# Substitutions in a nanobody against a thioredoxin-like protein

The target is a thioredoxin-like fold domain-containing protein from the Parcubacteria group. Its site combines a helical surface with neighboring loops rich in nonpolar residues.

Target sequence, possibly a single domain of the protein: MAVVLQEISVPGCVDCARFKKLWVEKLSKEFSDAQFEEISAIEPEGQELVARHGIMASPGIVINGELFSVGPVNEKALREKLKRSSNNE

Starting nanobody (VHH) sequence: QVQLVESGGGSVQPGESLRLSCQASGRIFRYATMAWYRQAPGKQRELVARINAGGDTTYGDSAWGRFTISRDNTRNTVYLQMTSLNVEDTAVYYCNGRLGFFNAPDFSLEYWGRGTQVTVSS

Co-folded model of the target and the binder:
Amino acid sequence: MAVVLQEISVPGCVDCARFKKLWVEKLSKEFSDAQFEEISAIEPEGQELVARHGIMASPGIVINGELFSVGPVNEKALREKLKRSSNNE
Amino acid sequence: QVQLVESGGGSVQPGESLRLSCQASGRIFRYATMAWYRQAPGKQRELVARINAGGDTTYGDSAWGRFTISRDNTRNTVYLQMTSLNVEDTAVYYCNGRLGFFNAPDFSLEYWGRGTQVTVSS
Repeated sequence: MAVVLQEISVPGCVDCARFKKLWVEKLSKEFSDAQFEEISAIEPEGQELVARHGIMASPGIVINGELFSVGPVNEKALREKLKRSSNNE
Repeated sequence: QVQLVESGGGSVQPGESLRLSCQASGRIFRYATMAWYRQAPGKQRELVARINAGGDTTYGDSAWGRFTISRDNTRNTVYLQMTSLNVEDTAVYYCNGRLGFFNAPDFSLEYWGRGTQVTVSS
């Protein structure tokens, strides 16, 4: 079952740029089957996700429809979550 | 989908009271600053009352002493209790929610309801 990661970003967000670099340079290679969607909070879909999940810090990270984190992303915790979500245990 | 849905508007006579309600969908209510604005024909939209997530309130000049904003986090609802209404209170009343981001303090999202009409006439 493919993992879908949605990153809800806001304009000018330093932590969002930091996460995107982490994803592009490392995690997308480790989890090559995972789908990545970057969604701006200013777009209707982003506004809906912010409201649905109560996203109070950027980026918001939603994995397979479940809120994983808000604000600066913990690389270790995210890697472990992706391992559990991408296949198997 | 995010929705702010107002209710409780209507027509009343001067001196009467009304209670407006605004129910929010989703999880923004607990974290948002909620407010009531109003707009009378030919006038600019103006703040009536604001209540932040912690319960701190601010009132516009037109509402001071007569209106009370409150929130019920278990029902995701913000209220405006209006007393001593007069003809100058006739307006469309709009529910507003503003959601800030702790690590992006210059950015916020704003959500508006469709409004509810309040008419005060003899």

All structures and all gains or losses in binding described here come from computation, and none has been checked by experiment. Numbering is sequential along each chain and follows no antibody scheme. Residues belong to the binder unless marked as the target's.

In the starting model, the N-terminus and CDR1 lie against the target helix that runs from Q47 to H53. CDR3 spans this helix and the target loops around V10, A41 and M56, and also reaches target D15. Each candidate is built on the incumbent, the best design so far, and compared with it.

## 1. I28V+G100A+F102L

I28V in CDR1, with G100A and F102L in CDR3, leaves predicted binding about the same. V28 keeps the contact with target A51 and adds target V50 and G54, while position 100 still only grazes target M56. L102 retains the main-chain hydrogen bond to target M56 but no longer packs against it, and R27 loses target H53. Gains and losses may offset one another. The starting design remains the incumbent.

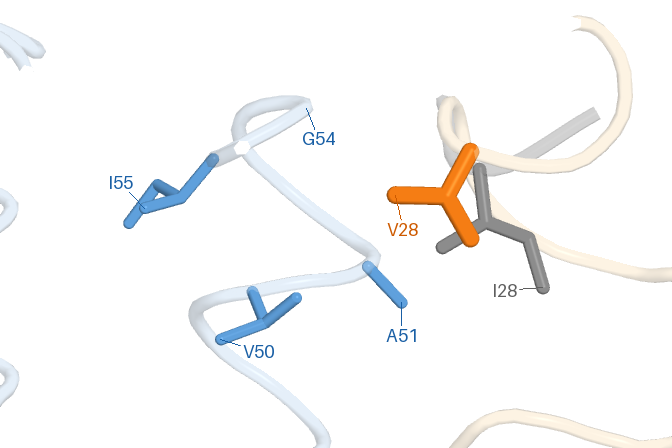
I28V beside target V50, A51, G54 and I55, with the old side chain in gray, the new one in orange and target residues in blue. Each close-up shows one of several predicted models, with close polar atoms joined by dashes; the text counts only contacts that most of the models share.

## 2. A104V

The CDR3 substitution A104V is predicted to strengthen binding. Alanine scarcely reaches target V10 and S58, whereas valine rests against target V10 and C13. Its two extra methyl groups probably cover this nonpolar patch well enough to outweigh the loss of one hydrogen bond from N103 to target S58. A104V is carried forward.

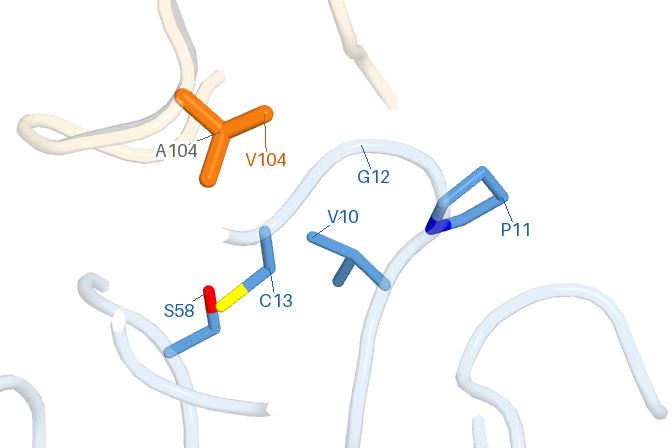
A104V with target V10, P11, G12, C13 and S58.

## 3. L109F

L109F, in CDR3, is disfavored by the calculation. Leucine fits against target A41, Q47 and V50, but the phenylalanine variant cannot be placed reliably. A rigid aromatic ring may be too large for this space between loop and helix. The incumbent keeps L109.

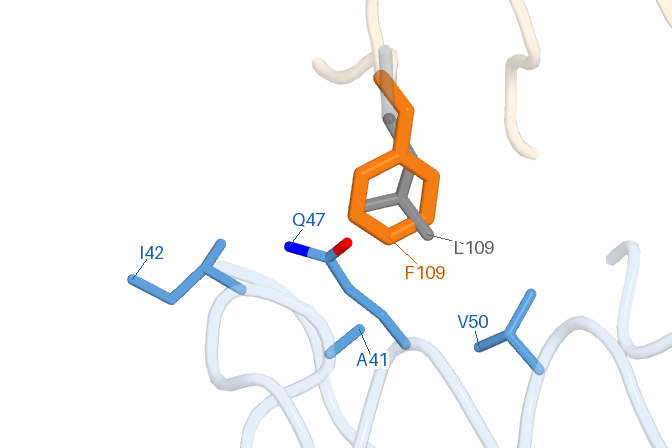
L109F with target A41, I42, Q47 and V50.

## 4. N103W

With N103W in CDR3, the nanobody is far less likely to bind, by the model. N103 forms hydrogen bonds to target D15 and the backbone of target S58, and lies against target A57. The variant has no dependable modelled arrangement, but a bulky indole presumably cannot reproduce the bonds of a small amide. The substitution is discarded.

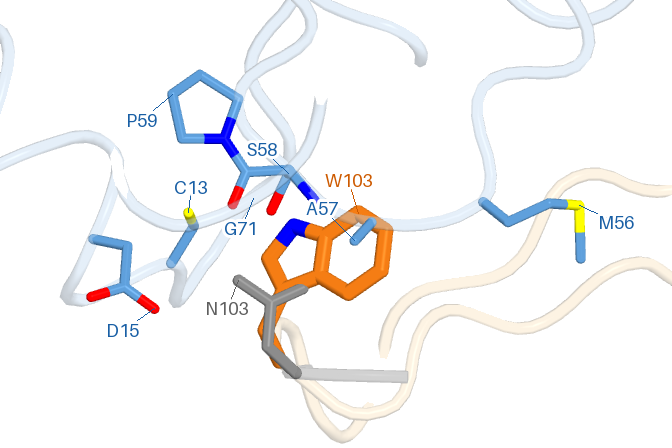
N103W laid onto the incumbent's pose, with target residues including D15, M56, A57 and S58.

## 5. L109I

The calculation is essentially indifferent to L109I. Isoleucine keeps target Q47 and V50 and gives up target A41, which F107 picks up. The position appears to accept an aliphatic side chain of this size with either branching pattern. The incumbent is unchanged.

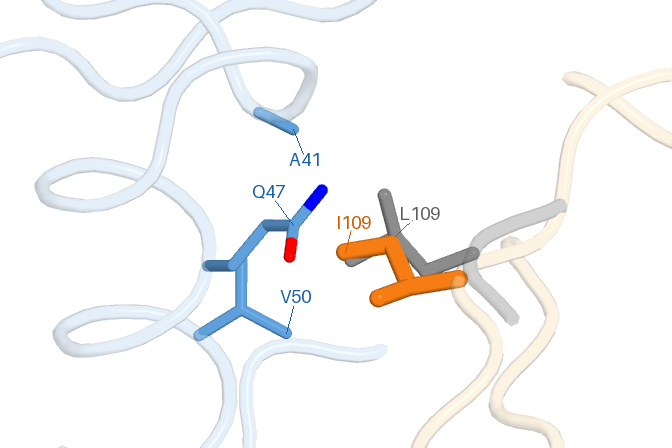
L109I with target A41, Q47 and V50.

## 6. N103Y

N103Y is predicted to weaken binding greatly. It removes the amide that bonds to target D15 and S58, and the model cannot settle on a position for the variant. Tyrosine can form hydrogen bonds, but its hydroxyl lies much farther from the main chain, probably too far to serve the same partners. N103 stays.

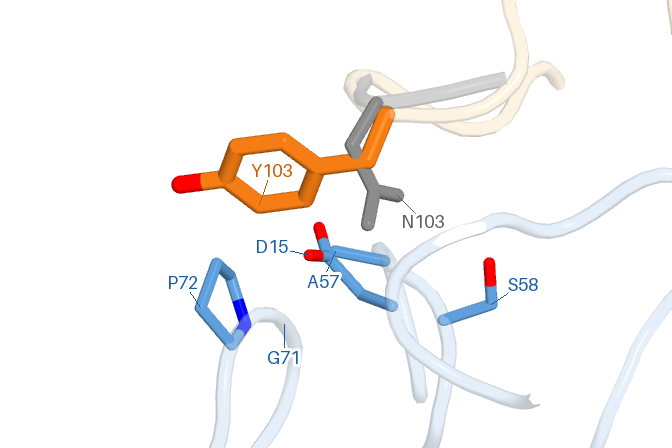
N103Y with target D15, A57, S58, G71 and P72.

## 7. R27Q

R27Q, in CDR1, makes no clear difference to predicted binding. Glutamine preserves the main-chain hydrogen bond to target A51 and the contact with target H53, losing only target G54. A bond between backbones needs no charged side chain, which may explain the tolerance. The candidate does not replace the incumbent.

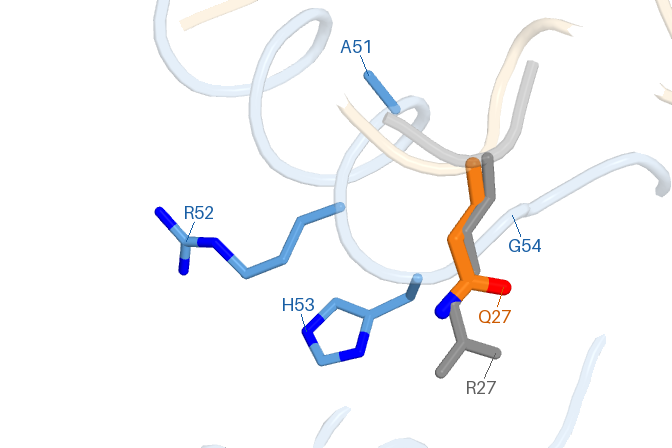
R27Q with target A51, R52, H53 and G54.

## 8. R27F+Y31V+G100E

Combining R27F and Y31V in CDR1 with G100E in CDR3 is about neutral in the calculation. F27 trades the hydrogen bond to target A51 for packing on that residue, and I28 takes over its contacts with target H53 and G54. Framework residue V2 loses target A51. V31 touches target M56 as tyrosine does, while E100 hardly meets it, so the new charge probably stays at the periphery. None of the three is retained.

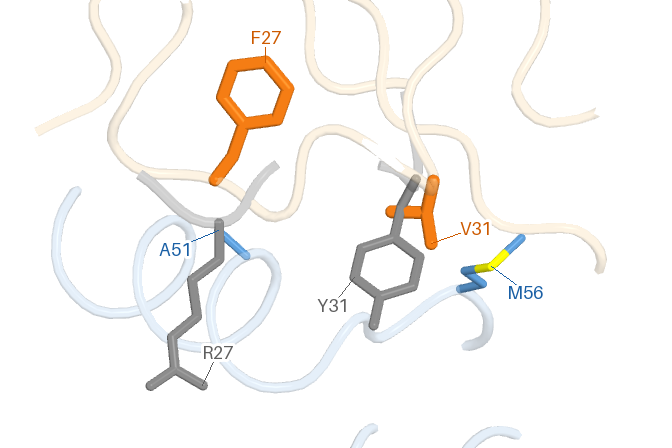
R27F and Y31V with target A51 and M56, the incumbent binder being laid onto the new pose.

## 9. R27Q+L99M+L109I

The combination R27Q+L99M+L109I is favored by the calculation. In CDR3, L99 contacts target M56, whereas the longer, more flexible M99 lies against target V50 and G54. Q27 keeps the contacts of arginine and adds target R52. I109 again cedes target A41 to F107, and Y111 gains packing against target Q47 and A51.

Broader coverage of the helix plausibly accounts for the gain. R27Q and L109I are each neutral alone, which suggests a role for L99M, but that substitution is not tested separately and the three may act together. All three enter the new incumbent.

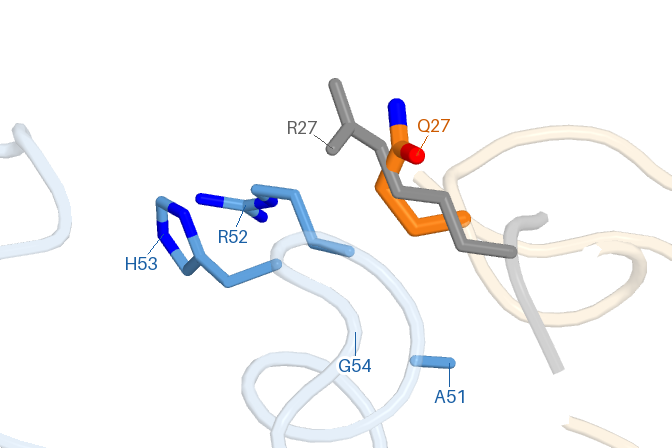
R27Q with target A51, R52, H53 and G54.

## 10. I109L

The reversion I109L leaves the design about as likely to bind, by the model. Leucine takes target A41 back from F107, while Q27 loses target G54 and Y111 loses its packing on target Q47. As in candidate 5, the two isomers seem interchangeable. The incumbent keeps I109.

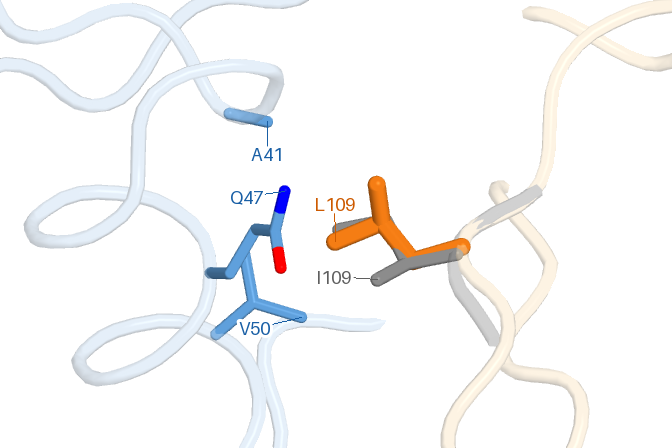
I109L with target A41, Q47 and V50.

## 11. Y31D+G100Y+N103L

Y31D+G100Y+N103L is strongly disfavored by the calculation, and no trustworthy complex emerges. Y31D puts a charge in place of a ring that rests on target G54 and M56, and G100Y adds bulk where glycine only brushes target M56. Leucine at 103 is close to asparagine in size, but its side chain cannot hydrogen-bond to target D15 or S58. That loss would fit the other results at 103, although the three effects cannot be separated. The incumbent stands.

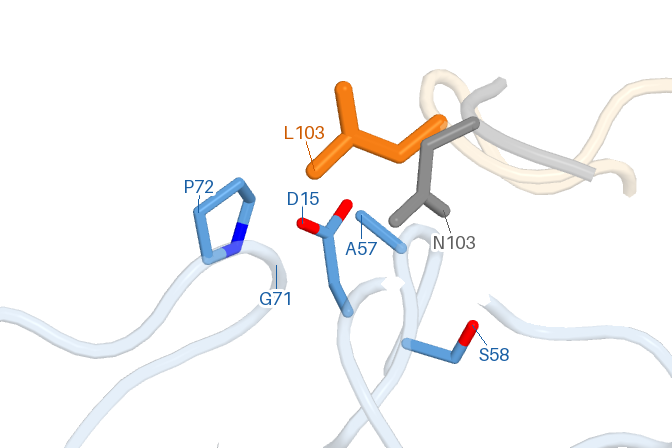
N103L laid onto the incumbent's pose, with target D15, A57, S58, G71 and P72.

## 12. F101V+N103R+V104M

Together, the CDR3 substitutions F101V+N103R+V104M are predicted to weaken binding severely. In the incumbent, F101 covers a broad nonpolar surface formed by target V10, V50, I55, M56 and A57, which valine is probably too small to span. The candidate also replaces the amide at 103 and the compact side chain that meets target V10 and C13. Its own contacts are uncertain and no single substitution can be blamed. All three are dropped.

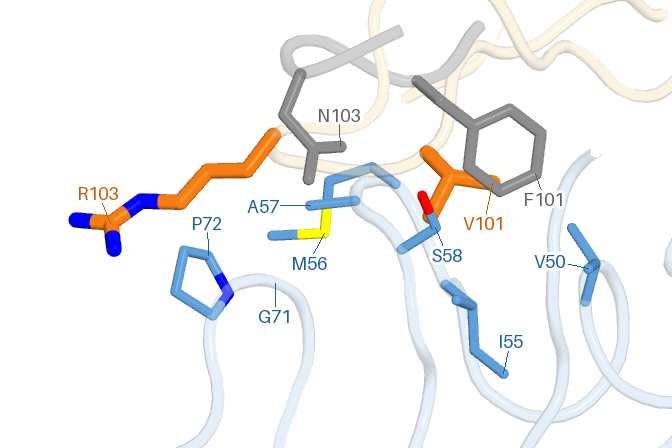
F101V and N103R laid onto the incumbent's pose, with target residues including V50, I55, M56, A57 and S58.

## 13. N103R

N103R alone makes binding far less likely, by the model. Arginine could in principle pair with target D15, yet no reliable bound arrangement is found. Its long side chain probably cannot fit where asparagine bridges target D15 and the target S58 backbone, so complementary charge seems a poor substitute for geometry here. N103 is retained.

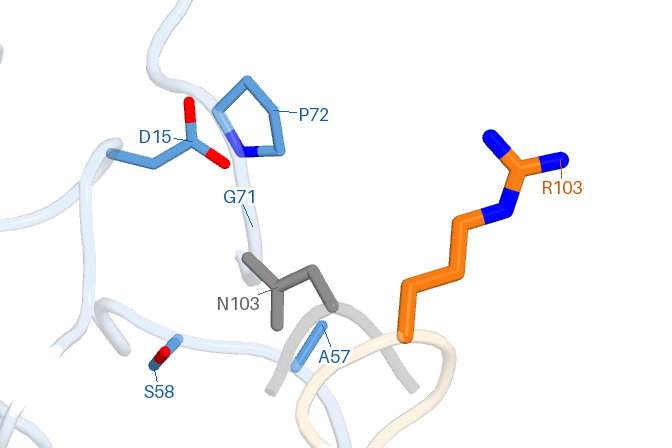
N103R laid onto the incumbent's pose, with target D15, A57, S58, G71 and P72.

## 14. F29L

F29L, in CDR1, is strongly favored by the calculation. Neither side chain makes a persistent contact with the target, and the only change elsewhere is the loss of a main-chain hydrogen bond between I28 and target A51. The contacts therefore do not explain the result, and an effect on the shape of CDR1 is only a conjecture. This candidate becomes the incumbent.

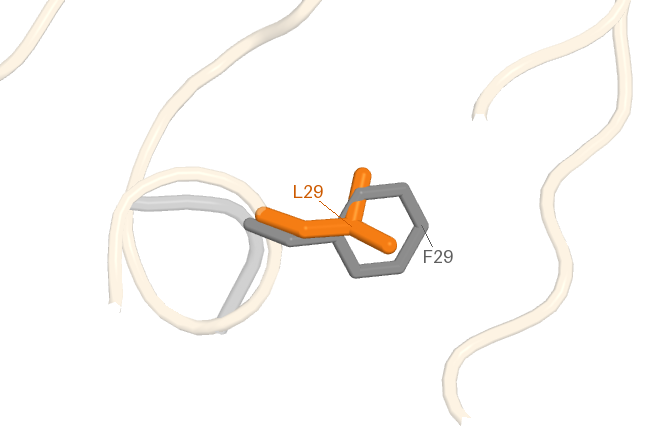
F29L, with no target residue near enough to be drawn.

## 15. Y111M

At the end of CDR3, Y111M is predicted to weaken binding substantially. Tyrosine hydrogen-bonds to the backbone of target Q47 and packs against target Q47 and A51, whereas methionine only skims target A51. I28 also loses its packing on that residue. New contacts from V2 to target E48 and R52, and a main-chain bond from Q27 to target R52, apparently fail to compensate. Y111 stays.

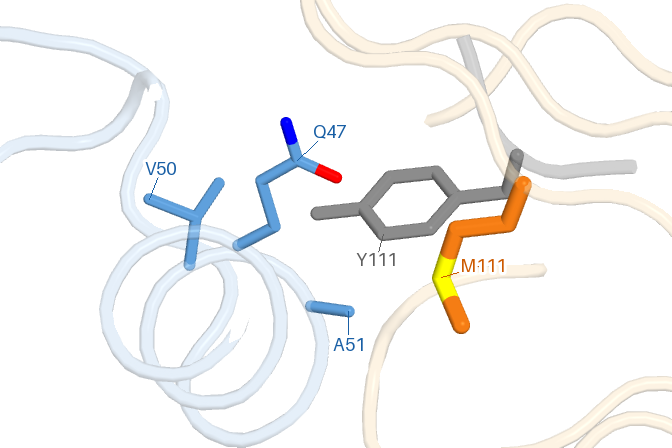
Y111M with target Q47, V50 and A51.

## 16. Q27R+F102L+I109L

The set Q27R+F102L+I109L is heavily disfavored by the calculation. R27 and L102 keep their main-chain hydrogen bonds, but R27 loses target G54 and L102 loses the ring's packing on target M56 and A57. L109 takes target A41 from F107, N103 loses target A57, and Y111 no longer packs on target Q47.

Thinner packing around target M56 and A57 is a plausible cause. However, F102L is also part of the neutral candidate 1, and the exchanges at 27 and 109 are neutral alone in earlier designs, so the penalty may depend on the combination or the background. The incumbent is unchanged.

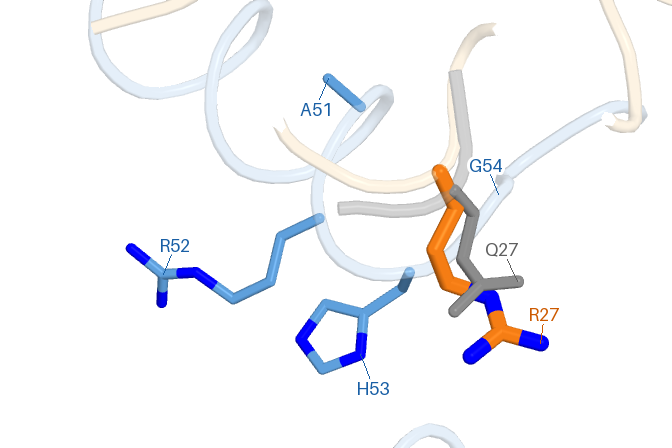
Q27R with target A51, R52, H53 and G54.

## 17. Y111F

Y111F has little effect on predicted binding. Phenylalanine loses the hydrogen bond to the target Q47 backbone but still lies against target Q47 and A51, while F107 loses target A41. Set beside Y111M, this suggests that the ring matters more than the hydroxyl. The incumbent keeps Y111.

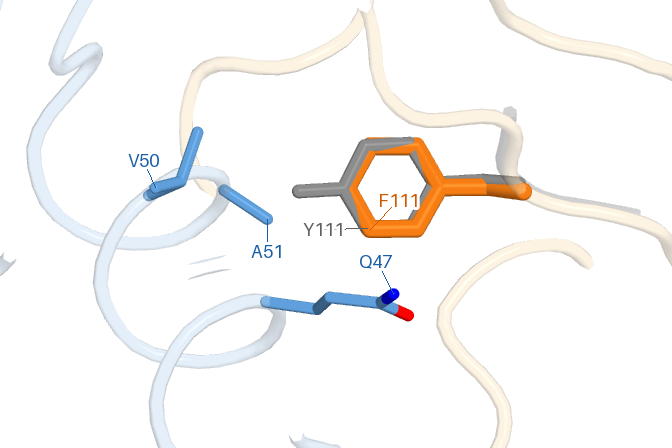
Y111F with target Q47, V50 and A51.

## Final design and the preferences of the site

The best design is candidate 14, which carries R27Q+F29L+L99M+A104V+L109I. By the model, it is far more likely to bind than the starting nanobody, and its interface is predicted with confidence.

Final sequence: QVQLVESGGGSVQPGESLRLSCQASGQILRYATMAWYRQAPGKQRELVARINAGGDTTYGDSAWGRFTISRDNTRNTVYLQMTSLNVEDTAVYYCNGRMGFFNVPDFSIEYWGRGTQVTVSS

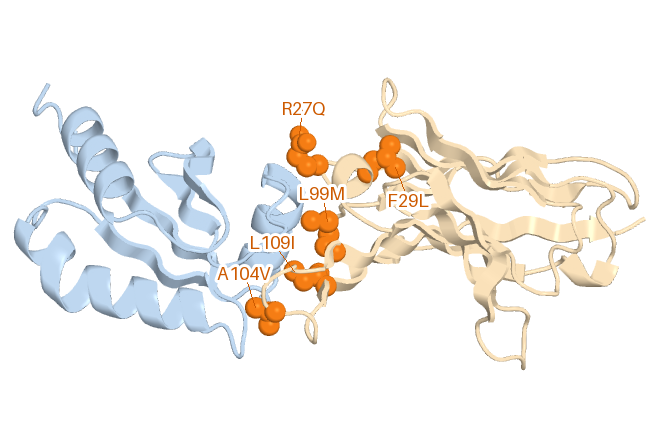
The whole final complex, with the target in pale blue, the binder in pale orange and the side chains that differ from the start as orange spheres.

The predictions favor a largely nonpolar CDR3 surrounding one small polar residue, N103, which bonds to target D15 and the target S58 backbone. F101 and F102 cover the target loop around M56, and F107 covers target V10, P11, A41 and I42, although none of these three rings is varied alone. Valine is preferred to alanine at 104, against target V10 and C13. Along the helix, the calculation favors leucine or isoleucine at 109 and an aromatic ring at 111, with M99 as part of a favorable combination.

In CDR1, position 27 bonds to target A51 through its backbone and tolerates several side chains. Leucine is strongly preferred to phenylalanine at 29, despite making no lasting contact. The changes to avoid, according to the predictions, are a large or long residue at 103, phenylalanine at 109, loss of the ring at 111, and combinations that thin the packing at several points at once.